The target is the HEPN AbiU2-like domain-containing protein from Parcubacteria group.
Target sequence: MSYTVTPTFIDIFKIGDNIIYNIGILDKLYEQYNTDPSSRQYIRKIIVVTNASIAEALLFDFIRNRVQHANFTEQILLHIPAIFSVKLSKFQHYIAQARKHNLFNSTDAFYDALELLAKKRNRIHIQNDKFEEPRDEMSVFDENAKILSEKVIEQVCNVLMSKYPRRAEYHGYVGDFVFPWDAHLVAP
Starting binder, a 66-residue minibinder: SEEERERNAETLAEYIRLSRAFIRTGDESYEDQVKEIRKATKSKKLELAFQEAAQELVLEWLAAQQ

Modelled complex:
């Protein structure tokens, strides 16, 4: 059964549309992954990078678009003070704010794992100019990294859908996110 | 230095132990101690070790939420 999300929390609808486009990319990658075991070691990199990029887009849309740039009334409703003035231009900045306010109701280790996922996403730059370990990309993009990327998306989406839906008049403009993996987590 | 490596290994082991204690018990005092260790860390090598260990810890935590 595929993991399915009704994205009631998306602020910028085009970001939701682009997430759906990237899920279409994932559909092709998971089809290859599932039907050709010999290709898995090569496909995992782009699966993990794509999933990490979706996670970044979700955090960007929620933290920067909805929370930081929300009008005064919505910010009061969310009760997340003091986020207005911080610099939010990078994935690391979104993670730092999510950790500071525990936006995903998770352990501190969840946010460290999210930082690790962001570092793995940056390995799309093959040169690895900071010489991050492991140097070998096959070690970076193992099965645990793929599973982590899937579970991170689920935790993020489950919390956003449960705790931070937009008002009903903004629902229905973005189609469902139908991810090409069986759900790992029970929805809250 | 060798002394620094030994201290880092002890700090990493404590990070892991306290994180697992929080996962098992739900007692936030363990999580508070994890946060203090994380805040006090100045070593980039130790921060990376925390992040690598956290990959397994978060999977353990998410499984415990099932």
């Amino acid at each position: 059964m595929s993991y399915t999300v009704t994205p009631t929390f998306i602020d910028i609808f085009k970001i939701g549309d682009n997430i759906i486009y990237n899920i279409g990319i994932l559909d092709k990658l998971y089809e290859q992954y599932n039907t050709d075991p010999s290709s898995r070691q090569y496909i995992r990199k782009i699966i993990v990078v794509t999933n990490a990029s979706i996670a970044e887009a979700l955090l960007f849309d929620f933290i920067r678009n909805r929370v930081q740039h929300a009008n005064f009334t919505e910010q009061i409703l969310l009760h997340i003070p003091a986020i207005f003035s911080v610099k939010l231009s990078k994935f690391q900045h979104y993670i730092a704010q999510a950790r500071k306010h525990n936006l995903f109701n998770s352990t501190d280790a969840f946010y460290d794992a999210l930082e690790l996922l962001a570092k793995k996403r940056n390995r799309i730059h093959i040169q690895n100019d900071k010489f991050e370990e492991p140097r070998d990309e096959m070690s970076v993009f193992d099965e645990n990294a793929k599973i982590l990327s899937e579970k991170v998306i689920e935790q993020v989406c489950n919390v956003l859908m449960s705790k931070y839906p937009r008002r009903a008049e903004y629902h229905g403009y973005v189609g469902d996110f139908v991810f090409p993996w069986d759900a790992h987590l029970v929805a809250p | 230095s060798e002394e620094e490596r030994e201290r880092n290994a002890e700090t990493l082991a404590e990070y892991i132990r306290l994180s697992r204690a929080f996962i098992r018990t739900g007692d936030e005092s363990y999580e508070d101690q994890v946060k203090e260790i994380r805040k006090a860390t100045k070593s980039k090598k130790l921060e990376l070790a925390f992040q690598e260990a956290a990959q397994e810890l978060v999977l353990e935590w998410l499984a415990a939420q099932q």
Every verdict on binding below derives from a computed score for the predicted interface, and the structures were modelled too; nothing here was measured.

The first mutant carried the replacement E10A, on helix 1 of the binder, and the calculation neither favored nor disfavored it. It swapped a negatively charged side chain for a small neutral one. The model could not settle on a way to dock the starting binder against the target, and it did no better with Ala10. With no reliable contacts on either side of the comparison, nothing could be said about what Glu10 did at the interface. Glu10 was kept.

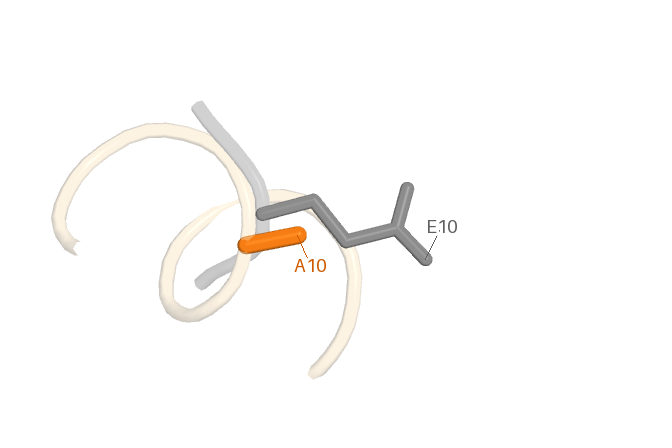
Close-up of E10A, with the old side chain in gray and the new one in orange; target residues would be blue, but none is close enough to be drawn. Only one of the repeated predictions is pictured each time, with dashes for its possible hydrogen bonds; the text goes by what most predictions agree on, which may be fewer bonds.

K44L, at the start of the binder's helix 3, was disfavored by the calculation. The replacement removed a positive charge and put a greasy side chain in its place. Neither version was docked with any confidence, so no contact to the target explains the drop. Lys44 stayed in the best design so far.

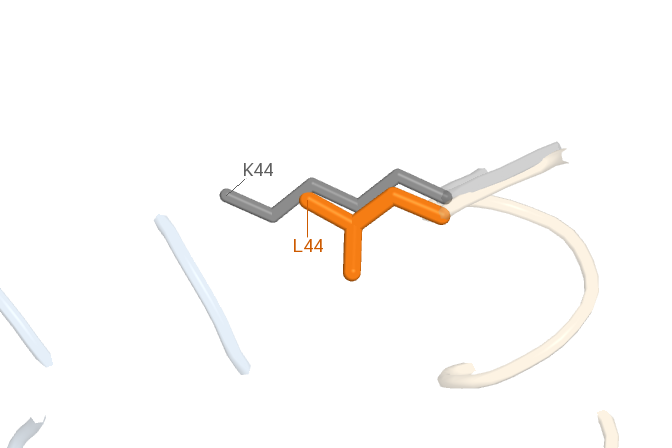
Close-up of K44L, with the old binder laid onto the new pose; no target residue is close enough to be drawn.

The next mutant carried S19N on helix 1, and the calculation strongly favored it. Both side chains are polar, but asparagine is larger. With Asn19 in place, the model docked the binder credibly for the first time, and Asn19 itself made only a slight contact with the target's Ala109. That contact looks too small to account for so large a gain, and the reason remains open. S19N was carried forward, and later mutants were compared with a design that had a definite predicted interface.

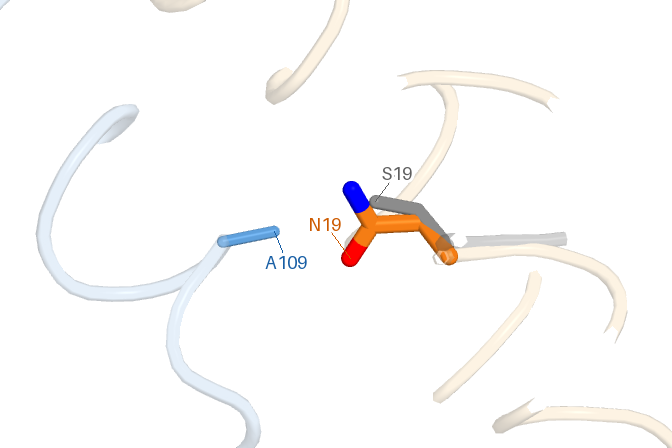
Close-up of S19N, with the target's Ala109 drawn.

A63E, near the end of helix 3, left the calculation indifferent. The replacement put a charged side chain where a small one had been, but neither Ala63 nor Glu63 had a lasting contact with the target. Elsewhere, the binder's Gln51 lost its packing against the target's Lys119, with no clear effect on the outcome. A position facing away from the target would be expected to tolerate such a change. Ala63 was kept.

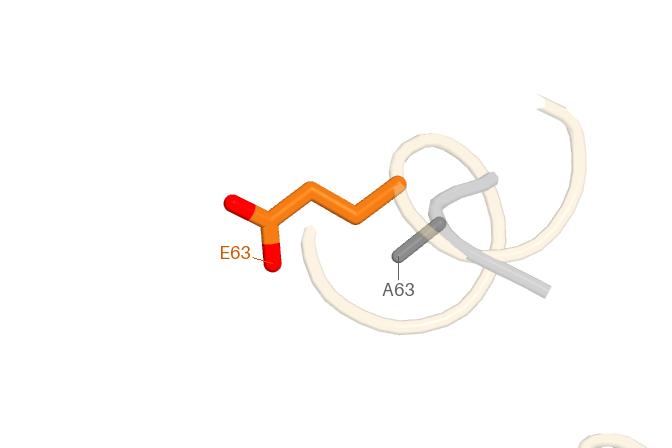
Close-up of A63E; no target residue is close enough to be drawn.

The calculation disfavored E52S, in the middle of helix 3. Glu52 had made light contact with the target's Leu116 and Pro134; Ser52 kept only the touch on Leu116. Around it, the binder's Leu48 moved its packing from the target's Glu133 to Lys119, while Gln51 gave up its packing on Lys119. The shorter serine probably reached less of the target, which fits the loss of Pro134. The best design so far kept Glu52.

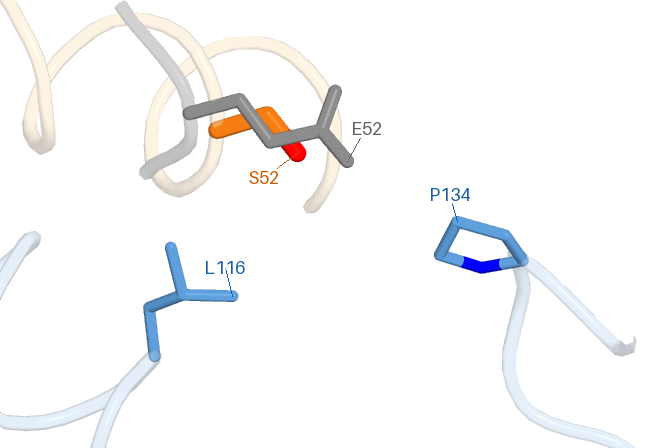
Close-up of E52S, with the target's Leu116 and Pro134 drawn.

L57K, also on helix 3, was strongly disfavored. Leu57 had lightly touched the target's Ala109. Once a charged lysine took its place, the model no longer had a dependable way to dock the binder. A charge is a poor match for a small nonpolar residue such as Ala109, though so light a contact hardly explains so large a loss. Leu57 remained.

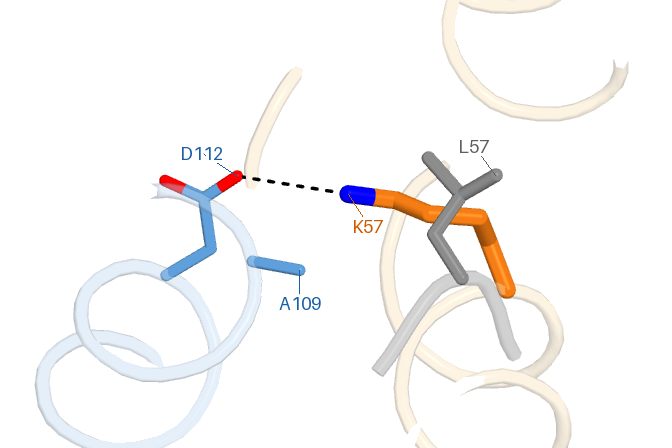
Close-up of L57K, with the target's Ala109 and Asp112 drawn.

A second replacement at the same position, L57A, was strongly disfavored as well. This one added no charge; it only cut the side chain short. The credible docking disappeared again, along with the light touch on Ala109. Taken together, the two mutants suggest that position 57 needs a sizeable greasy side chain, since both a charged residue and a small one failed in the calculation. The contacts alone do not show why the need is so strong. Leu57 was kept again.

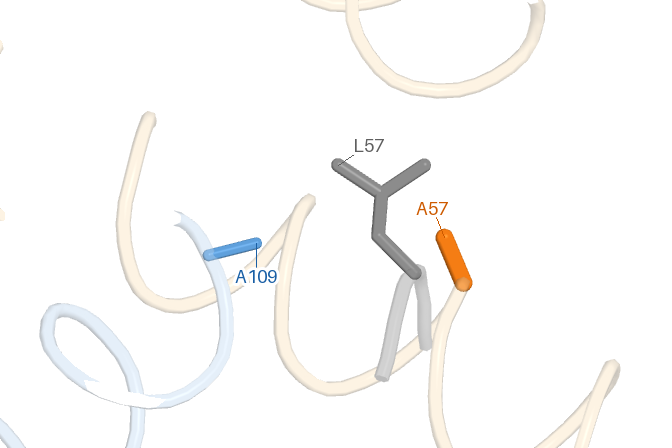
Close-up of L57A, with the variant laid onto the earlier design's pose and the target's Ala109 drawn.

With Q51K, on the face of helix 3 toward the target, the calculation saw no real difference. Gln51 had packed on the target's Asp112, Leu116 and Lys119 and hydrogen-bonded to Glu115 and Lys119. Lys51 kept the packing, added Glu115 to it, and exchanged the hydrogen bonds for a salt bridge with Glu115. Attraction to Glu115 may have been offset by placing one lysine beside another, the target's Lys119. Nearby, the binder's Gln55 began to pack on Asn144, Leu48 let go of Glu133, and the binder's Glu47 no longer sat close to the like-charged Glu115. Gln51 stayed.

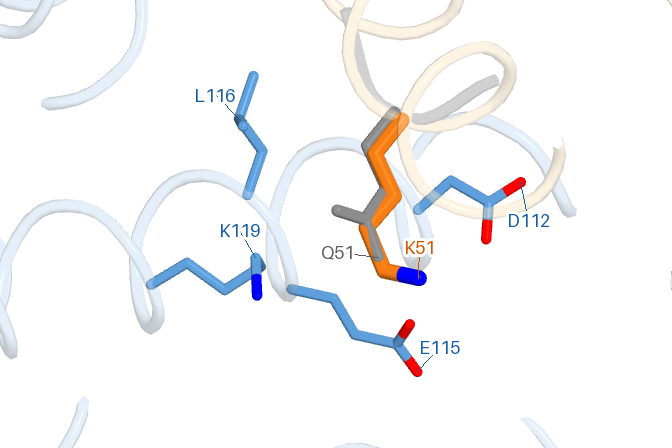
Close-up of Q51K, with the target's Asp112, Glu115, Leu116 and Lys119 drawn.

L59A, further along helix 3, was strongly disfavored by the calculation. Leu59 had packed against the target's Lys151, where a leucine can lie along the greasy part of a lysine side chain. Alanine offers much less surface for this, a likely part of the reason that no trustworthy docking survived. The best design so far retained Leu59.

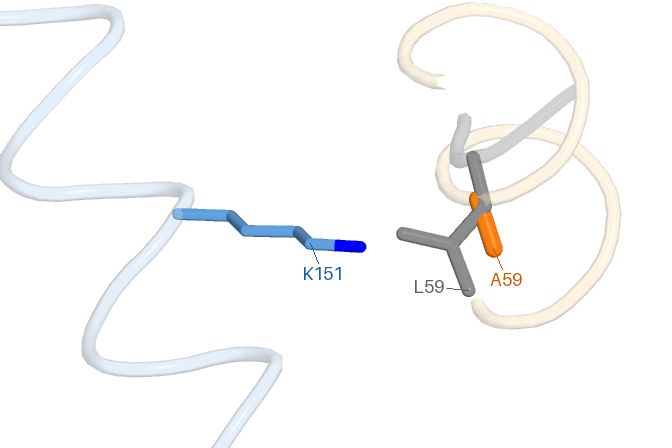
Close-up of L59A, with the variant laid onto the earlier design's pose and the target's Lys151 drawn.

Y15A moved the test back to helix 1, and the calculation strongly disfavored it. Tyr15 had made a hydrogen bond to the target's Asp112. Alanine's side chain cannot form one, and the model again lost its confident placement of the binder. The missing bond to an acidic residue is a plausible cause, though the tyrosine's bulk and ring were removed at the same time. Tyr15 was kept.

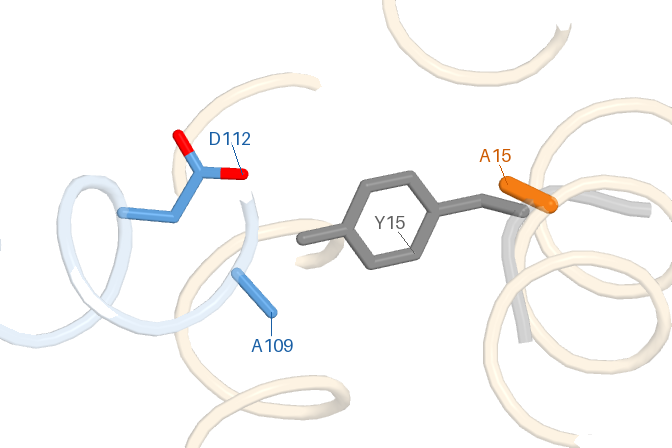
Close-up of Y15A, with the variant laid onto the earlier design's pose and the target's Ala109 and Asp112 drawn.

The mutant with F50W, on helix 3, fared far worse in the calculation, which strongly disfavored it. Phe50 had only brushed the target's Asp112, and Trp50 had no lasting contact at all. The changes spread: the binder's Glu31 and Lys35 both lost their packing on Asp108, while Arg38 gained a salt bridge with Asp112. Glu47 also moved out of range of the like-charged Glu115. Both side chains are aromatic, so the larger size of tryptophan is the likelier problem, perhaps because it shifted the binder on the target. Phe50 remained in place.

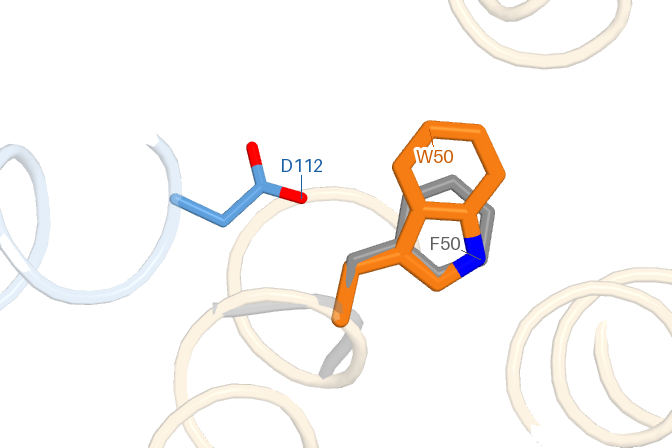
Close-up of F50W, with the target's Asp112 drawn.

L62Q, near the end of helix 3, was neither favored nor disfavored. Leu62 had packed on the target's Leu185, and Gln62 did the same. A greasy partner would seem to suit Leu185 better, but glutamine is long enough to keep some contact, which may be why the change cost nothing noticeable. Leu62 was kept.

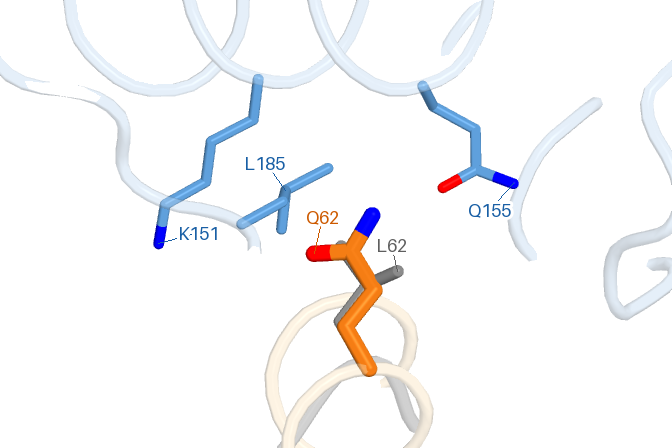
Close-up of L62Q, with the target's Lys151, Gln155 and Leu185 drawn.

R38L, on helix 2, was strongly disfavored. Arg38 had formed a salt bridge with the target's Asp108 and packed on Arg99, even though that placed two positive charges near each other. Leucine has no charge to offer Asp108, and the model found no reliable docking for the mutant. The salt bridge therefore seems to have been worth more than the crowding beside Arg99 cost. Arg38 stayed in the best design so far.

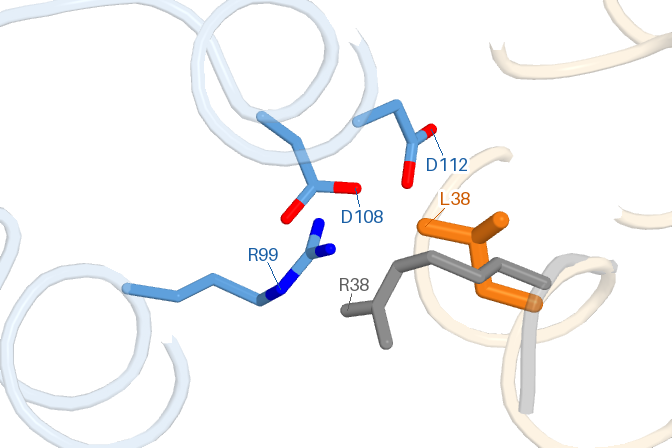
Close-up of R38L, with the variant laid onto the earlier design's pose and the target's Arg99, Asp108 and Asp112 drawn.

For R24E, at the end of helix 1, the calculation showed no preference. The replacement reversed the side chain's charge, usually a drastic change at an interface. Here neither Arg24 nor Glu24 had a steady contact with the target, which probably explains the indifference. Arg24 was kept.

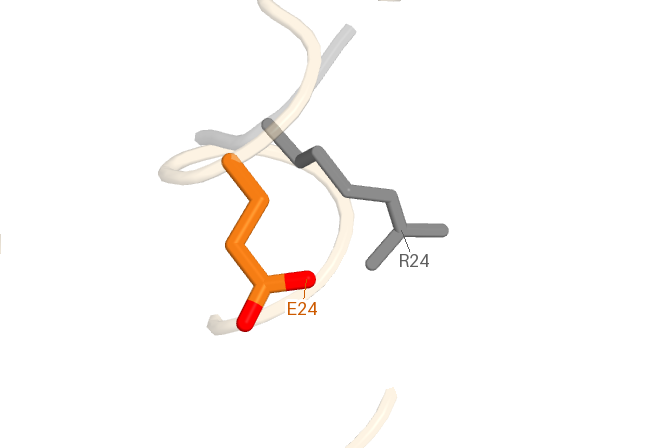
Close-up of R24E; no target residue is close enough to be drawn.

A54L, in the middle of helix 3, was strongly disfavored by the calculation. Ala54 had packed on the target's Ala109, Asp112 and Ala113, two of them as small as itself. Leucine is greasier but also bulkier, and the confident docking was lost. The likeliest reading is that there was no room for the larger side chain where the two proteins met so closely. Ala54 was retained.

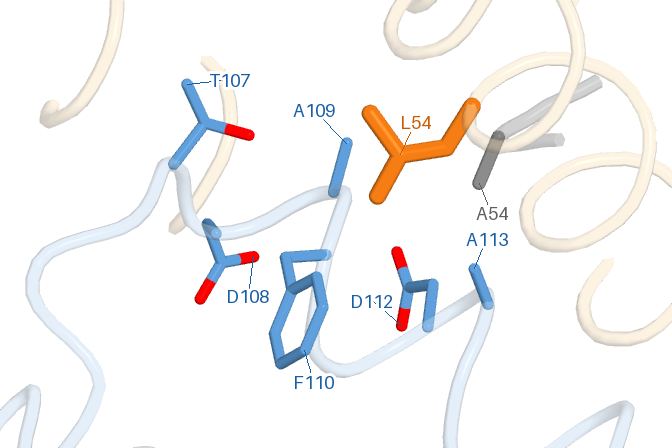
Close-up of A54L, with the variant laid onto the earlier design's pose and the target's Thr107, Asp108, Ala109, Phe110, Asp112 and Ala113 drawn.

W61Q, toward the end of helix 3, was favored by the calculation. Trp61 had packed on the target's Ser106 and Thr107; Gln61 only grazed Thr107. The gains came from its neighbors: Gln55 and Leu59 now packed on Asn144, and Glu56 hydrogen-bonded to it. Val58 lost its packing on Ala109, and Gln66 its packing on Val186. A large aromatic ring was perhaps a poor match for the polar Ser106 and Thr107, and giving it up may have let the helix settle nearer Asn144. W61Q was carried forward together with S19N.

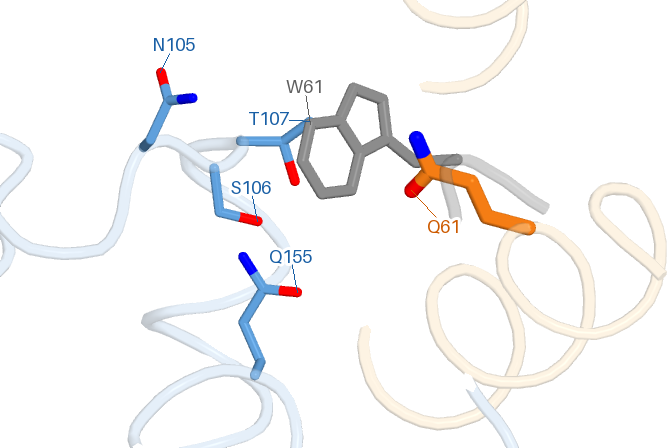
Close-up of W61Q, with the target's Asn105, Ser106, Thr107 and Gln155 drawn.

E31Q, on helix 2, was strongly disfavored. Glu31 had hydrogen-bonded to the backbone of the target's Asp108 and packed on that residue. Gln31 kept the hydrogen bond but packed on Thr107 instead. Arg38 gained a salt bridge with Asp112, Leu48 lost Glu133, and Gln51 exchanged its packing on Leu116 for Glu115 and lost its hydrogen bond to Lys119. The replacement removed a negative charge while barely changing the size, so the charge seems to matter, but these contacts do not show how. Glu31 was kept.

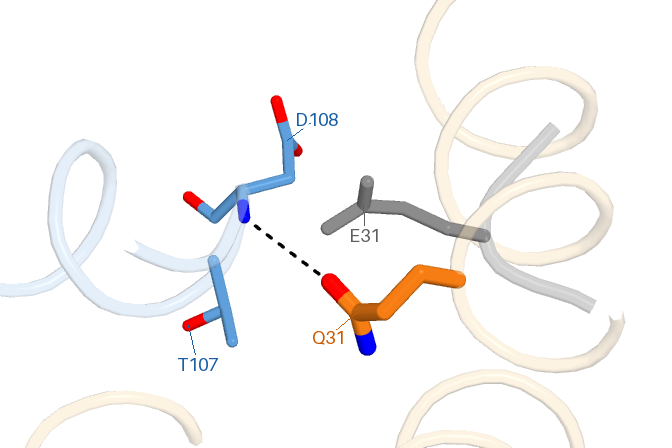
Close-up of E31Q, with the target's Thr107 and Asp108 drawn.

The best design overall was therefore the starting binder with S19N and W61Q, and the calculation strongly favored it over the start.
Final binder sequence: SEEERERNAETLAEYIRLNRAFIRTGDESYEDQVKEIRKATKSKKLELAFQEAAQELVLEQLAAQQ

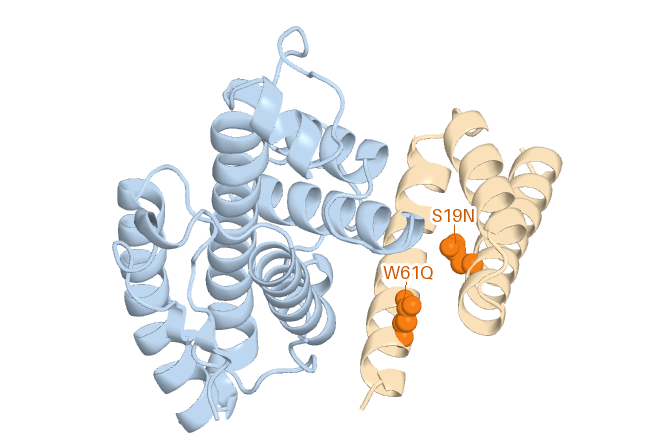
The whole final complex, with the target in pale blue, the binder in pale orange, and the side chains that differ from the start shown as orange spheres.

What the predictions favor for this target is a binder whose helix 3 carries most of the interface, with helices 1 and 2 adding polar anchors. Along helix 3, they favor leucine at 59, against the target's Asn144, Ile147, Leu148 and Lys151, and leucine at 57, where both lysine and alanine failed. Position 54 calls for a side chain as small as alanine beside Ala109 and Ala113, and position 50 for phenylalanine rather than the larger tryptophan. Glu52 did better than serine next to Leu116.

The polar anchors center on the target's acidic residues: Tyr15 for Asp112, and Arg38 for Asp108. Glu31, at the backbone of Asp108, should keep its charge, for reasons still unclear. Asn19 was strongly favored over serine, also without a clear explanation. At 61, glutamine was preferred to tryptophan near Ser106 and Thr107.

Some positions leave more freedom. Gln51 could become lysine and Leu62 glutamine without a noticeable predicted cost, though both were tried before W61Q was in place. Positions 24 and 63, away from the target, tolerated a change of charge. The things to avoid are extra bulk at 50 and 54, shortened side chains at 15, 52, 57 and 59, and the loss of the charges at 31 and 38.